# Fitting an antibody Fv to a plasmid stabilization protein

The target was a plasmid stabilization system protein from Planctomycetaceae.

Target sequence: MKYKVEITPSAENDVEQAYCYIRNDSPVNAVRWRKQFYKIAGTLSRFPEGCGFALENELVDFEVRQKLHGSYRILFTVDGNRVIVLHVRHCARRTMRPDDIDHPNRYP

The site spanned an N-terminal strand and neighbouring helices, and the binder was an antibody Fv.

Starting sequences: VH: QVQLQESGPGLVAPSQSLSITCTVSGFSLTDDDDNWVRQPPGKGLEWLGMIIEEYIFSYNSALKSRLSISKDNSKSQVFLKMNSLHTDDTARYYCARSGEGGMHYWGQGTTVTVSS VL: DIVLTQSPASLSASVGETVTITCRASGNLLQFLAWYQQKQGKSPQLLVYYTDNLTDGVPSRFSGSGSGTQYSLKINSLQPDDFGSYYCQHPFAGLRTFGGGTKLEIK

This is the structural model for those sequences.
């Protein structure tokens, strides 16, 4: 079974901010990182529930899983036949506060 | 080099569905983010959504409940479906392919009129 | 949600003049701002990306600048082919917001 992967506005903004950060040091690496991000997000279409839970999972009333992409965590939830990518965070950043975590019900 | 061409129904009644096909031809850049943008008569541009790799999506949140984007890479086609049309959905609809920092390739657009 | 406000909404100028169009954002764009030109009856064309990079084939009399929430497109020595509408866009945030546009007319 294949899942439909949706990237939320919040997650897309996170990707572009990460791109911008990397681009300041290396434009080539920024382009490569962004392309690889979408390839990795695409792999969630097949086995998203094989990914482990993020620490944020303990803070909210819905499932939050993570997948690594370099120094970044892709935070997502599984909703029926959809994977909803909610946030993309650098691994060095603190665990998100519950109020800052998008609820998947915003994305029916 | 890269060419995009939209094909749509022209005239559609309110409450019905709109379907538009974008055919992509020519050599493409390494990026394959395909976008839909619309422009009502005499007004500005509005981004509708995008698709990557047939299964990655992002939508304009104000319109998401009525939109569906799909892609068939084997046919080099991108599809837009919009349900529950209103007269406010009258616009020229463009497909556009992203490159670095923006949409580098645009189709000519196709006009859709929603009228009783 | 980021809102882009372009000014002026319309502008009349003569060939040979220099004009500046501005785009103000409700939040920091981190230099992710694009400018598009749309001539009457035509599709938009990307002029500038990442604030100040000219798309291939765009004349050097076009220039972009800005940071944070304030961005500008400057057109030196206007040519007849430059008249049309101009749109700024934040091409990476979730709404991929366009500005309201600036119509540049010949005087």
């Amino acid at each position: 079974m294949k899942y439909k992967v949706e990237i939320t506005p919040s997650a897309e903004n996170d990707v572009e901010q990460a791109y911008c950060y990397i681009r300041n040091d290396s434009p080539v690496n920024a382009v490569r990182w962004r392309k690889q991000f979408y390839k990795i997000a695409g792999t969630l279409s097949r086995f998203p529930e094989g990914c482990g839970f993020a620490l944020e999972n303990e803070l909210v009333d819905f499932e939050v899983r993570q997948k690594l992409h370099g120094s970044y965590r892709i935070l997502f939830t599984v909703d029926g036949n959809r994977v909803i990518v909610l946030h993309v965070r650098h691994c060095a950043r603190r665990t998100m506060r519950p109020d800052d975590i998008d609820h998947p019900n915003r994305y029916p | 080099q890269v060419q995009l061409q939209e094909s749509g129904p022209g005239l559609v009644a309110p409450s019905q569905s709109l379907s538009i096909t974008c055919t992509v031809s020519g050599f493409s850049l390494t990026d394959d983010d395909d976008n839909w943008v619309r422009q009502p008569p005499g007004k500005g541009l509005e981004w509708l959504g995008m698709i990557i790799e047939e299964y990655i999506f992002s939508y304009n949140s104000a319109l998401k409940s009525r939109l569906s984007i799909s892609k068939d890479n084997s046919k080099s086609q991108v599809f837009l479906k919009m349900n529950s049309l209103h007269t406010d959905d009258t616009a020229r609809y463009y497909c556009a392919r992203s490159g670095e920092g923006g949409m580098h390739y645009w189709g000519q657009g196709t006009t859709v009129t929603v009228s009783s | 949600d980021i809102v882009l406000t372009q000014s002026p909404a319309s502008l009349s100028a003569s060939v040979g003049e220099t004009v500046t169009i501005t785009c103000r954002a409700s939040g920091n764009l981190l230099q992710f701002l694009a400018w598009y030109q749309q001539k009457q009856g035509k599709s938009p064309q990307l002029l500038v990306y990442y604030t100040d990079n000219l798309t291939d084939g765009v004349p050097s009399r076009f220039s972009g600048s800005g940071s944070g929430t304030q961005y500008s497109l400057k057109i030196n020595s206007l040519q007849p082919d430059d008249f049309g509408s101009y749109y700024c866009q934040h091409p990476f945030a979730g709404l991929r917001t366009f500005g309201g546009g600036t119509k540049l007319e010949i005087k």

All structures and binding outcomes here were computed predictions, and none was measured experimentally. Binder residues carry HC or LC for the heavy or light chain, while unprefixed residues belong to the target. Numbering is sequential along each chain.

## The helix around E12 and N13

The first design combined HC S58T and LC L30T, and predicted affinity was about unchanged. HC T58 lacked the serine's hydrogen bond to E12, while LC T30 traded packing against Q17 for a hydrogen bond to N13. Gains and losses may have cancelled, and neither swap was kept.

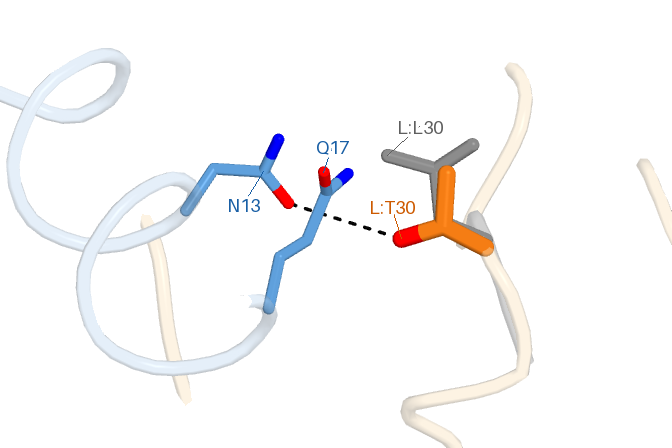
LC L30T near N13 and Q17, with the old binder laid onto the new pose, the old side chain gray, the new one orange and target residues blue. Throughout, dashed lines are the polar contacts of just the one model drawn; the text follows the consensus of the predictions, so the two can differ.

LC A93N was predicted to be neutral. Like alanine, asparagine only grazed E12 and N13, and it also brushed P9. Its amide found no steady hydrogen-bond partner, and the starting design remained the best so far.

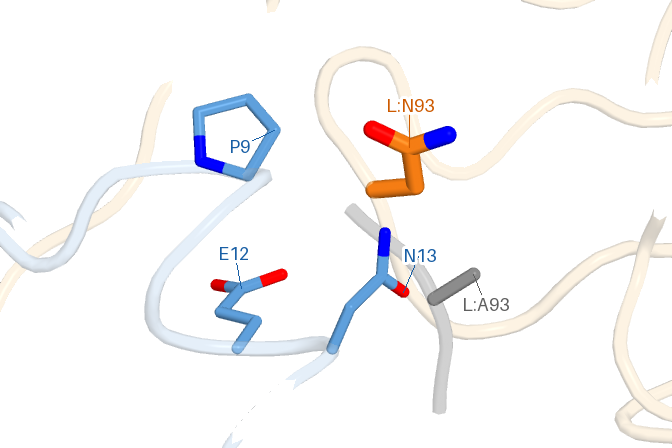
LC A93N beside P9, E12 and N13.

## The heavy-chain loops, from the strand to R23

With HC E53F and HC Y55V, the modelled interaction got stronger, and both were kept. The glutamate had made no steady contact, whereas phenylalanine lay against Y38 and K39, whose ring and long carbon chain suit a nonpolar neighbour. HC V55 preserved the backbone hydrogen bond to V5 and the packing against G42 and S45. This pairing alone could not divide the credit.

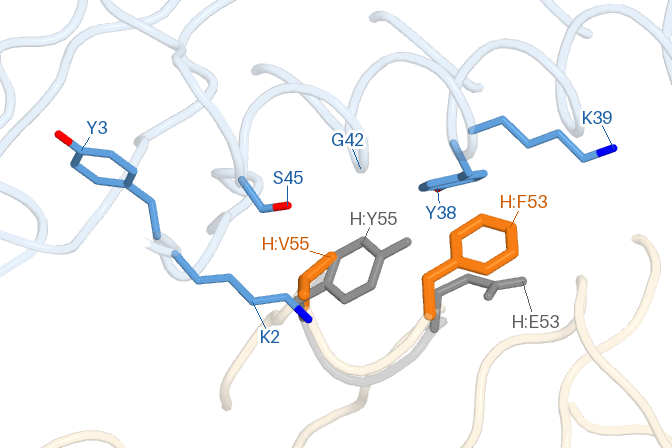
HC Y55V and HC E53F among Y38, K39, G42 and S45.

HC G101E raised predicted affinity and was carried forward. Glycine had offered no steady contact from this spot in CDR-H3. Glutamate packed against Y19, hydrogen-bonded to it and formed a salt bridge with R23, suggesting that both its reach and its charge helped.

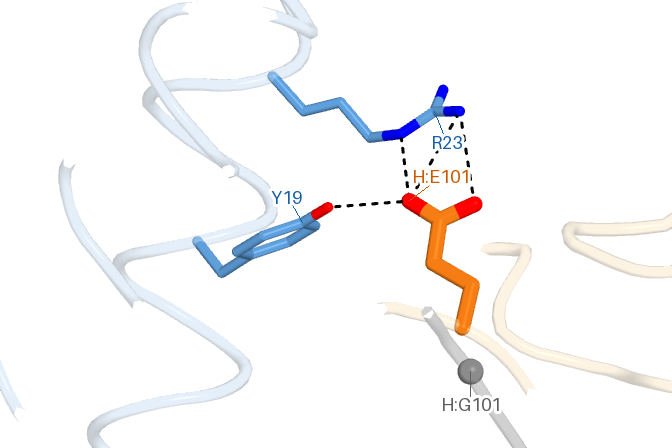
HC G101E with Y19 and R23.

The reversal HC V55Y was predicted to be deleterious and was dropped. Tyrosine retained valine's contacts and added G42, but neighbouring HC I56 lost its packing against A41. A compact side chain may have let this stretch of CDR-H2 sit better.

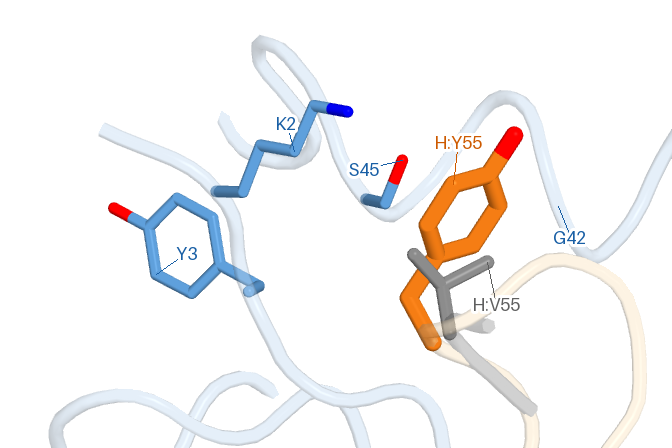
HC V55Y near K2, G42 and S45.

Pairing HC V55L with LC G94A weakened the modelled interaction, so neither stayed. Leucine touched G42 but gave up K2, S45 and the backbone bond to V5, and HC E101 lost its salt bridge. New contacts, including LC A94 against P9, apparently could not compensate.

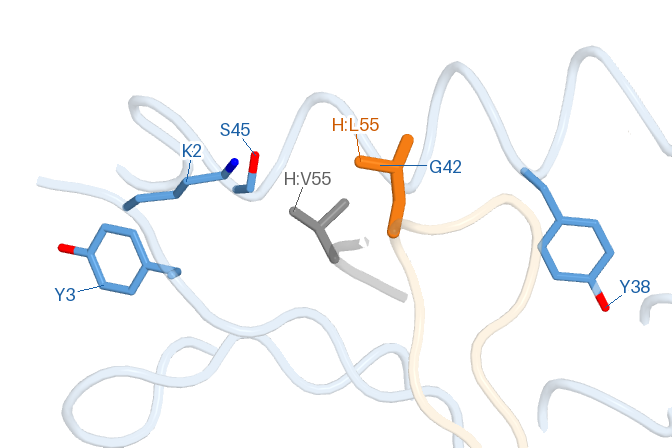
HC V55L near K2, Y38, G42 and S45.

HC E101D with LC L30I lowered predicted affinity and was set aside. Isoleucine met E16 and C20 as leucine had, but aspartate lost glutamate's hold on Y19 and R23. Being one carbon shorter probably left the same charge out of reach.

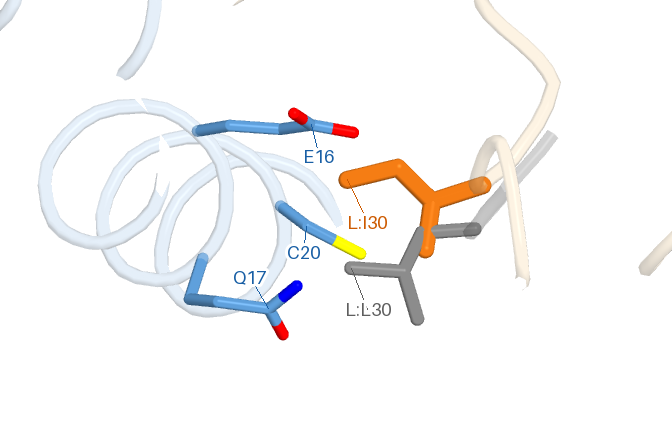
LC L30I beside E16, Q17 and C20.

## CDR-L3 and the strand edge

LC F92G and LC L95S together were predicted to be beneficial and entered the best design so far. Glycine surrendered the ring's packing against V15, E16, Y19 and R34, while neither residue at LC position 95 made steady contact. However, LC A93 gained packing against P9 and a backbone hydrogen bond to E16. Less bulk may have allowed the loop to settle differently.

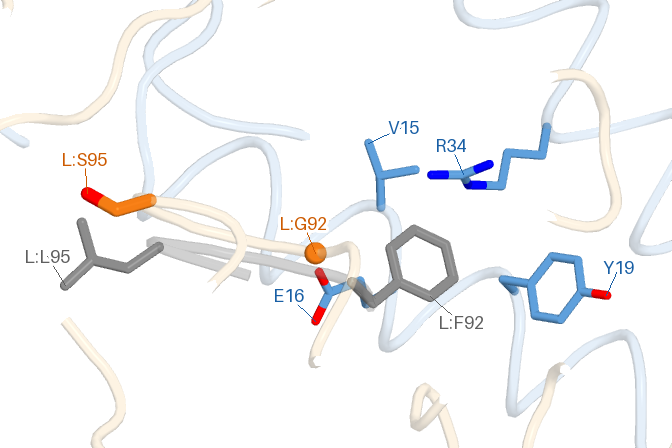
LC F92G and LC L95S with V15, E16, Y19 and R34.

After HC F57I, predicted affinity was lower, and phenylalanine stayed. It had rested against K4 and paired its backbone with V5, whereas isoleucine merely skimmed V5. Losing this grip on the strand seemed to outweigh the contacts HC E101 regained with Y19 and R23.

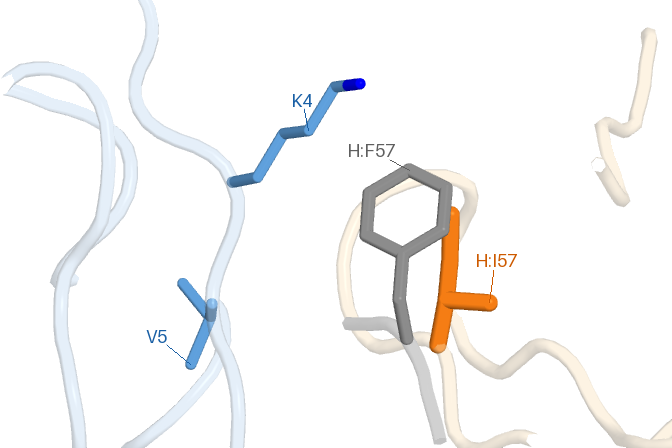
HC F57I beside K4 and V5.

Combining LC L30R and LC R96D made the modelled interaction much weaker, and both were discarded. LC R30 added a hydrogen bond to N13 and a salt bridge to E16. LC D96, though, lost arginine's salt bridge to E12, and LC A93 lost contacts with E12 and E16. Placing an acid near this acidic patch was a plausible cause, although neither swap was tested alone.

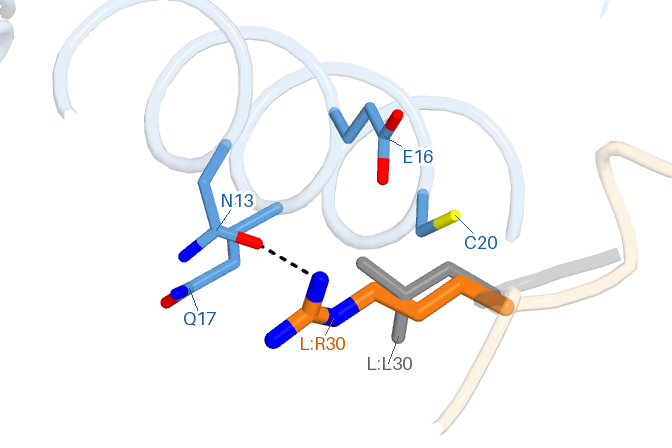
LC L30R among N13, E16, Q17 and C20.

LC P91K with LC A93F left predicted affinity about level and was not adopted. Where alanine had met P9, E12 and N13, phenylalanine lay against V15, E16, Y19, R34 and Y38. Lysine put a positive charge near R34, which proline had only brushed, and repulsion may have offset the new packing.

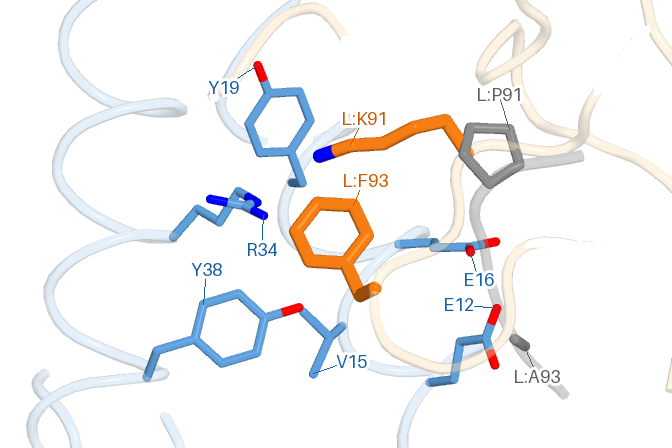
LC A93F and LC P91K near E16, Y19, R34 and Y38, with the old binder laid onto the new pose.

## The helical surfaces around Y19 and Y38

HC S58G plus LC Y50D was predicted to be deleterious and was left behind. Glycine removed only a faint contact with E12. Aspartate lost tyrosine's packing against Y19 and R23, the likelier cost, and formed no salt bridge with R23 despite its charge.

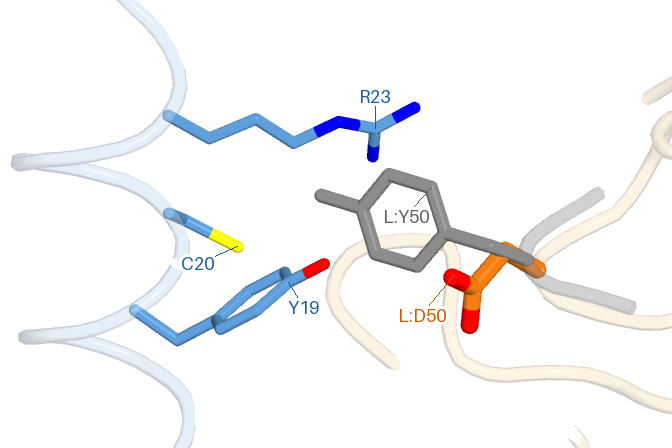
LC Y50D near Y19, C20 and R23.

On its own, LC Y50L weakened the modelled interaction, so tyrosine remained. Leucine scarcely reached Y19 and R23. Hydrophobicity alone seemed insufficient for this CDR-L2 position, where a broad ring could lie against aromatic and arginine side chains.

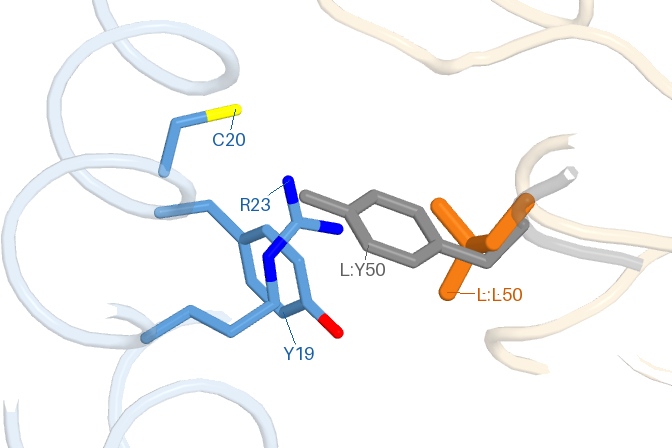
LC Y50L near Y19, C20 and R23.

With HC F53W and HC I56L, predicted affinity was far lower, and neither was retained. Tryptophan kept K39 but lost Y38, while leucine lost V5 and kept I7, Y38, A41 and G42. Altered shape may have disturbed the fit between strand and helix, but these modest contact changes did not explain so large a drop.

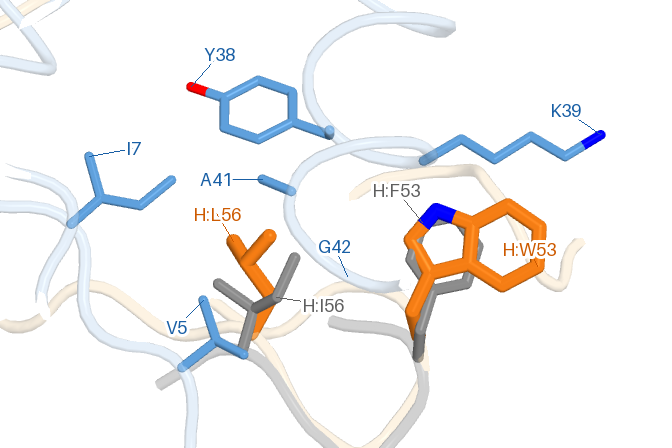
HC I56L and HC F53W among V5, I7, Y38 and K39.

LC L30E with LC G92F gave a weaker modelled interaction and was dropped. Glutamate lost leucine's packing against E16 and Q17, perhaps repelled by E16. The restored phenylalanine recovered its old contacts, but LC A93 lost P9 and its backbone bond to E16, again suggesting that the ring hindered the loop.

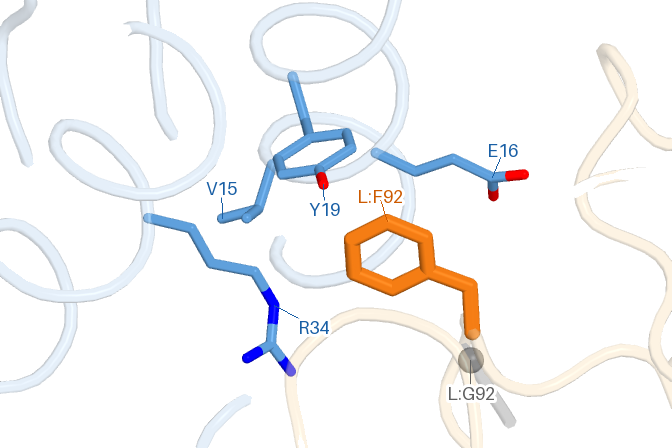
LC G92F with V15, E16, Y19 and R34.

LC P91A and LC G94V raised predicted affinity, and both were kept. Valine preserved glycine's backbone hydrogen bond to E12 and added packing against I7 and E12. Alanine made no steady contact, though removing proline may have relaxed the loop. LC R96 lost its salt bridge to E12, so that bridge appeared dispensable here.

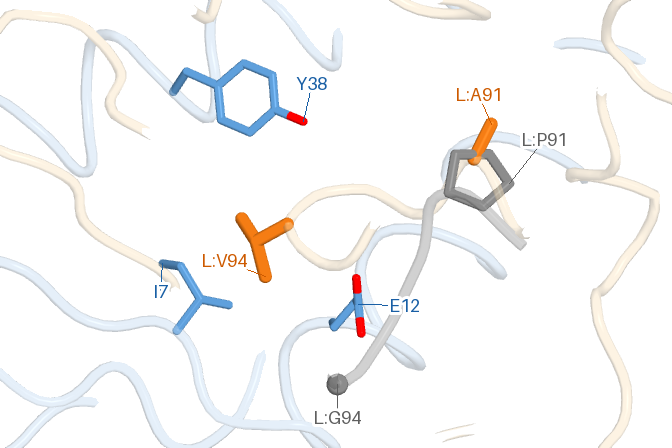
LC G94V and LC P91A near I7, E12 and Y38, with the old binder laid onto the new pose.

HC F53Q with LC F32M was predicted to be neutral and was not carried forward. Glutamine only grazed Y38 and K39, and methionine held E16 and Y19 but lost C20. The reduced packing had little apparent cost, suggesting that neither ring was essential.

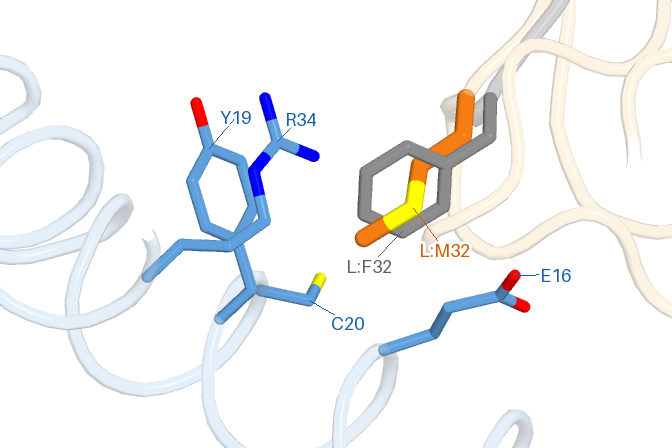
LC F32M beside E16, Y19 and C20.

HC F53W with HC V55T left the modelled interaction about the same, and the best design so far stood. Tryptophan maintained contact with Y38 and K39. Threonine, branched like valine, kept S45 and the backbone bond to V5 while losing K2 and G42. Tolerance of tryptophan here pointed to HC I56L in the earlier large drop, although the surrounding sequence differed.

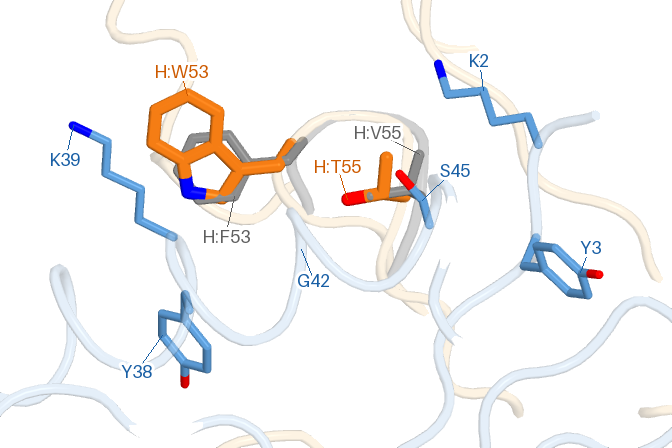
HC V55T and HC F53W among K2, Y38, K39 and S45.

## The whole interface

The best design overall carried HC E53F, HC Y55V and HC G101E, together with LC P91A, LC F92G, LC G94V and LC L95S. Its predicted affinity was far higher than the starting design's, and its interface was modelled with confidence.

Final sequences: VH: QVQLQESGPGLVAPSQSLSITCTVSGFSLTDDDDNWVRQPPGKGLEWLGMIIFEVIFSYNSALKSRLSISKDNSKSQVFLKMNSLHTDDTARYYCARSGEEGMHYWGQGTTVTVSS VL: DIVLTQSPASLSASVGETVTITCRASGNLLQFLAWYQQKQGKSPQLLVYYTDNLTDGVPSRFSGSGSGTQYSLKINSLQPDDFGSYYCQHAGAVSRTFGGGTKLEIK

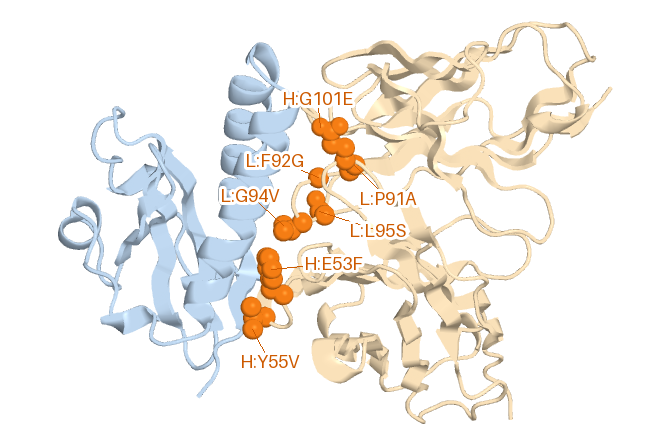
The final complex, with the target pale blue, the binder pale orange and side chains that differ from the start as orange spheres.

Along the target's strand, the predictions favored backbone pairing with V5, supported by a compact, beta-branched residue at HC 55, phenylalanine at HC 57 and probably isoleucine at HC 56. HC 53 was more permissive. At Y19 and R23, they favored glutamate's reach at HC 101 and tyrosine's ring at LC 50. Near E12 and E16, they favored small residues at LC 91 and LC 92, valine at LC 94 and serine at LC 95, in a loop that hydrogen-bonded largely through its backbone. Those light-chain swaps arrived in pairs, leaving their separate contributions uncertain.

The predictions disfavored tyrosine at HC 55, isoleucine at HC 57 and loss of the LC 50 ring. Paired swaps also argued, less directly, against leucine at HC 55 or HC 56, a shorter acid at HC 101, bulk at LC 92, and acids at LC 30 or LC 96 beside the target's glutamates.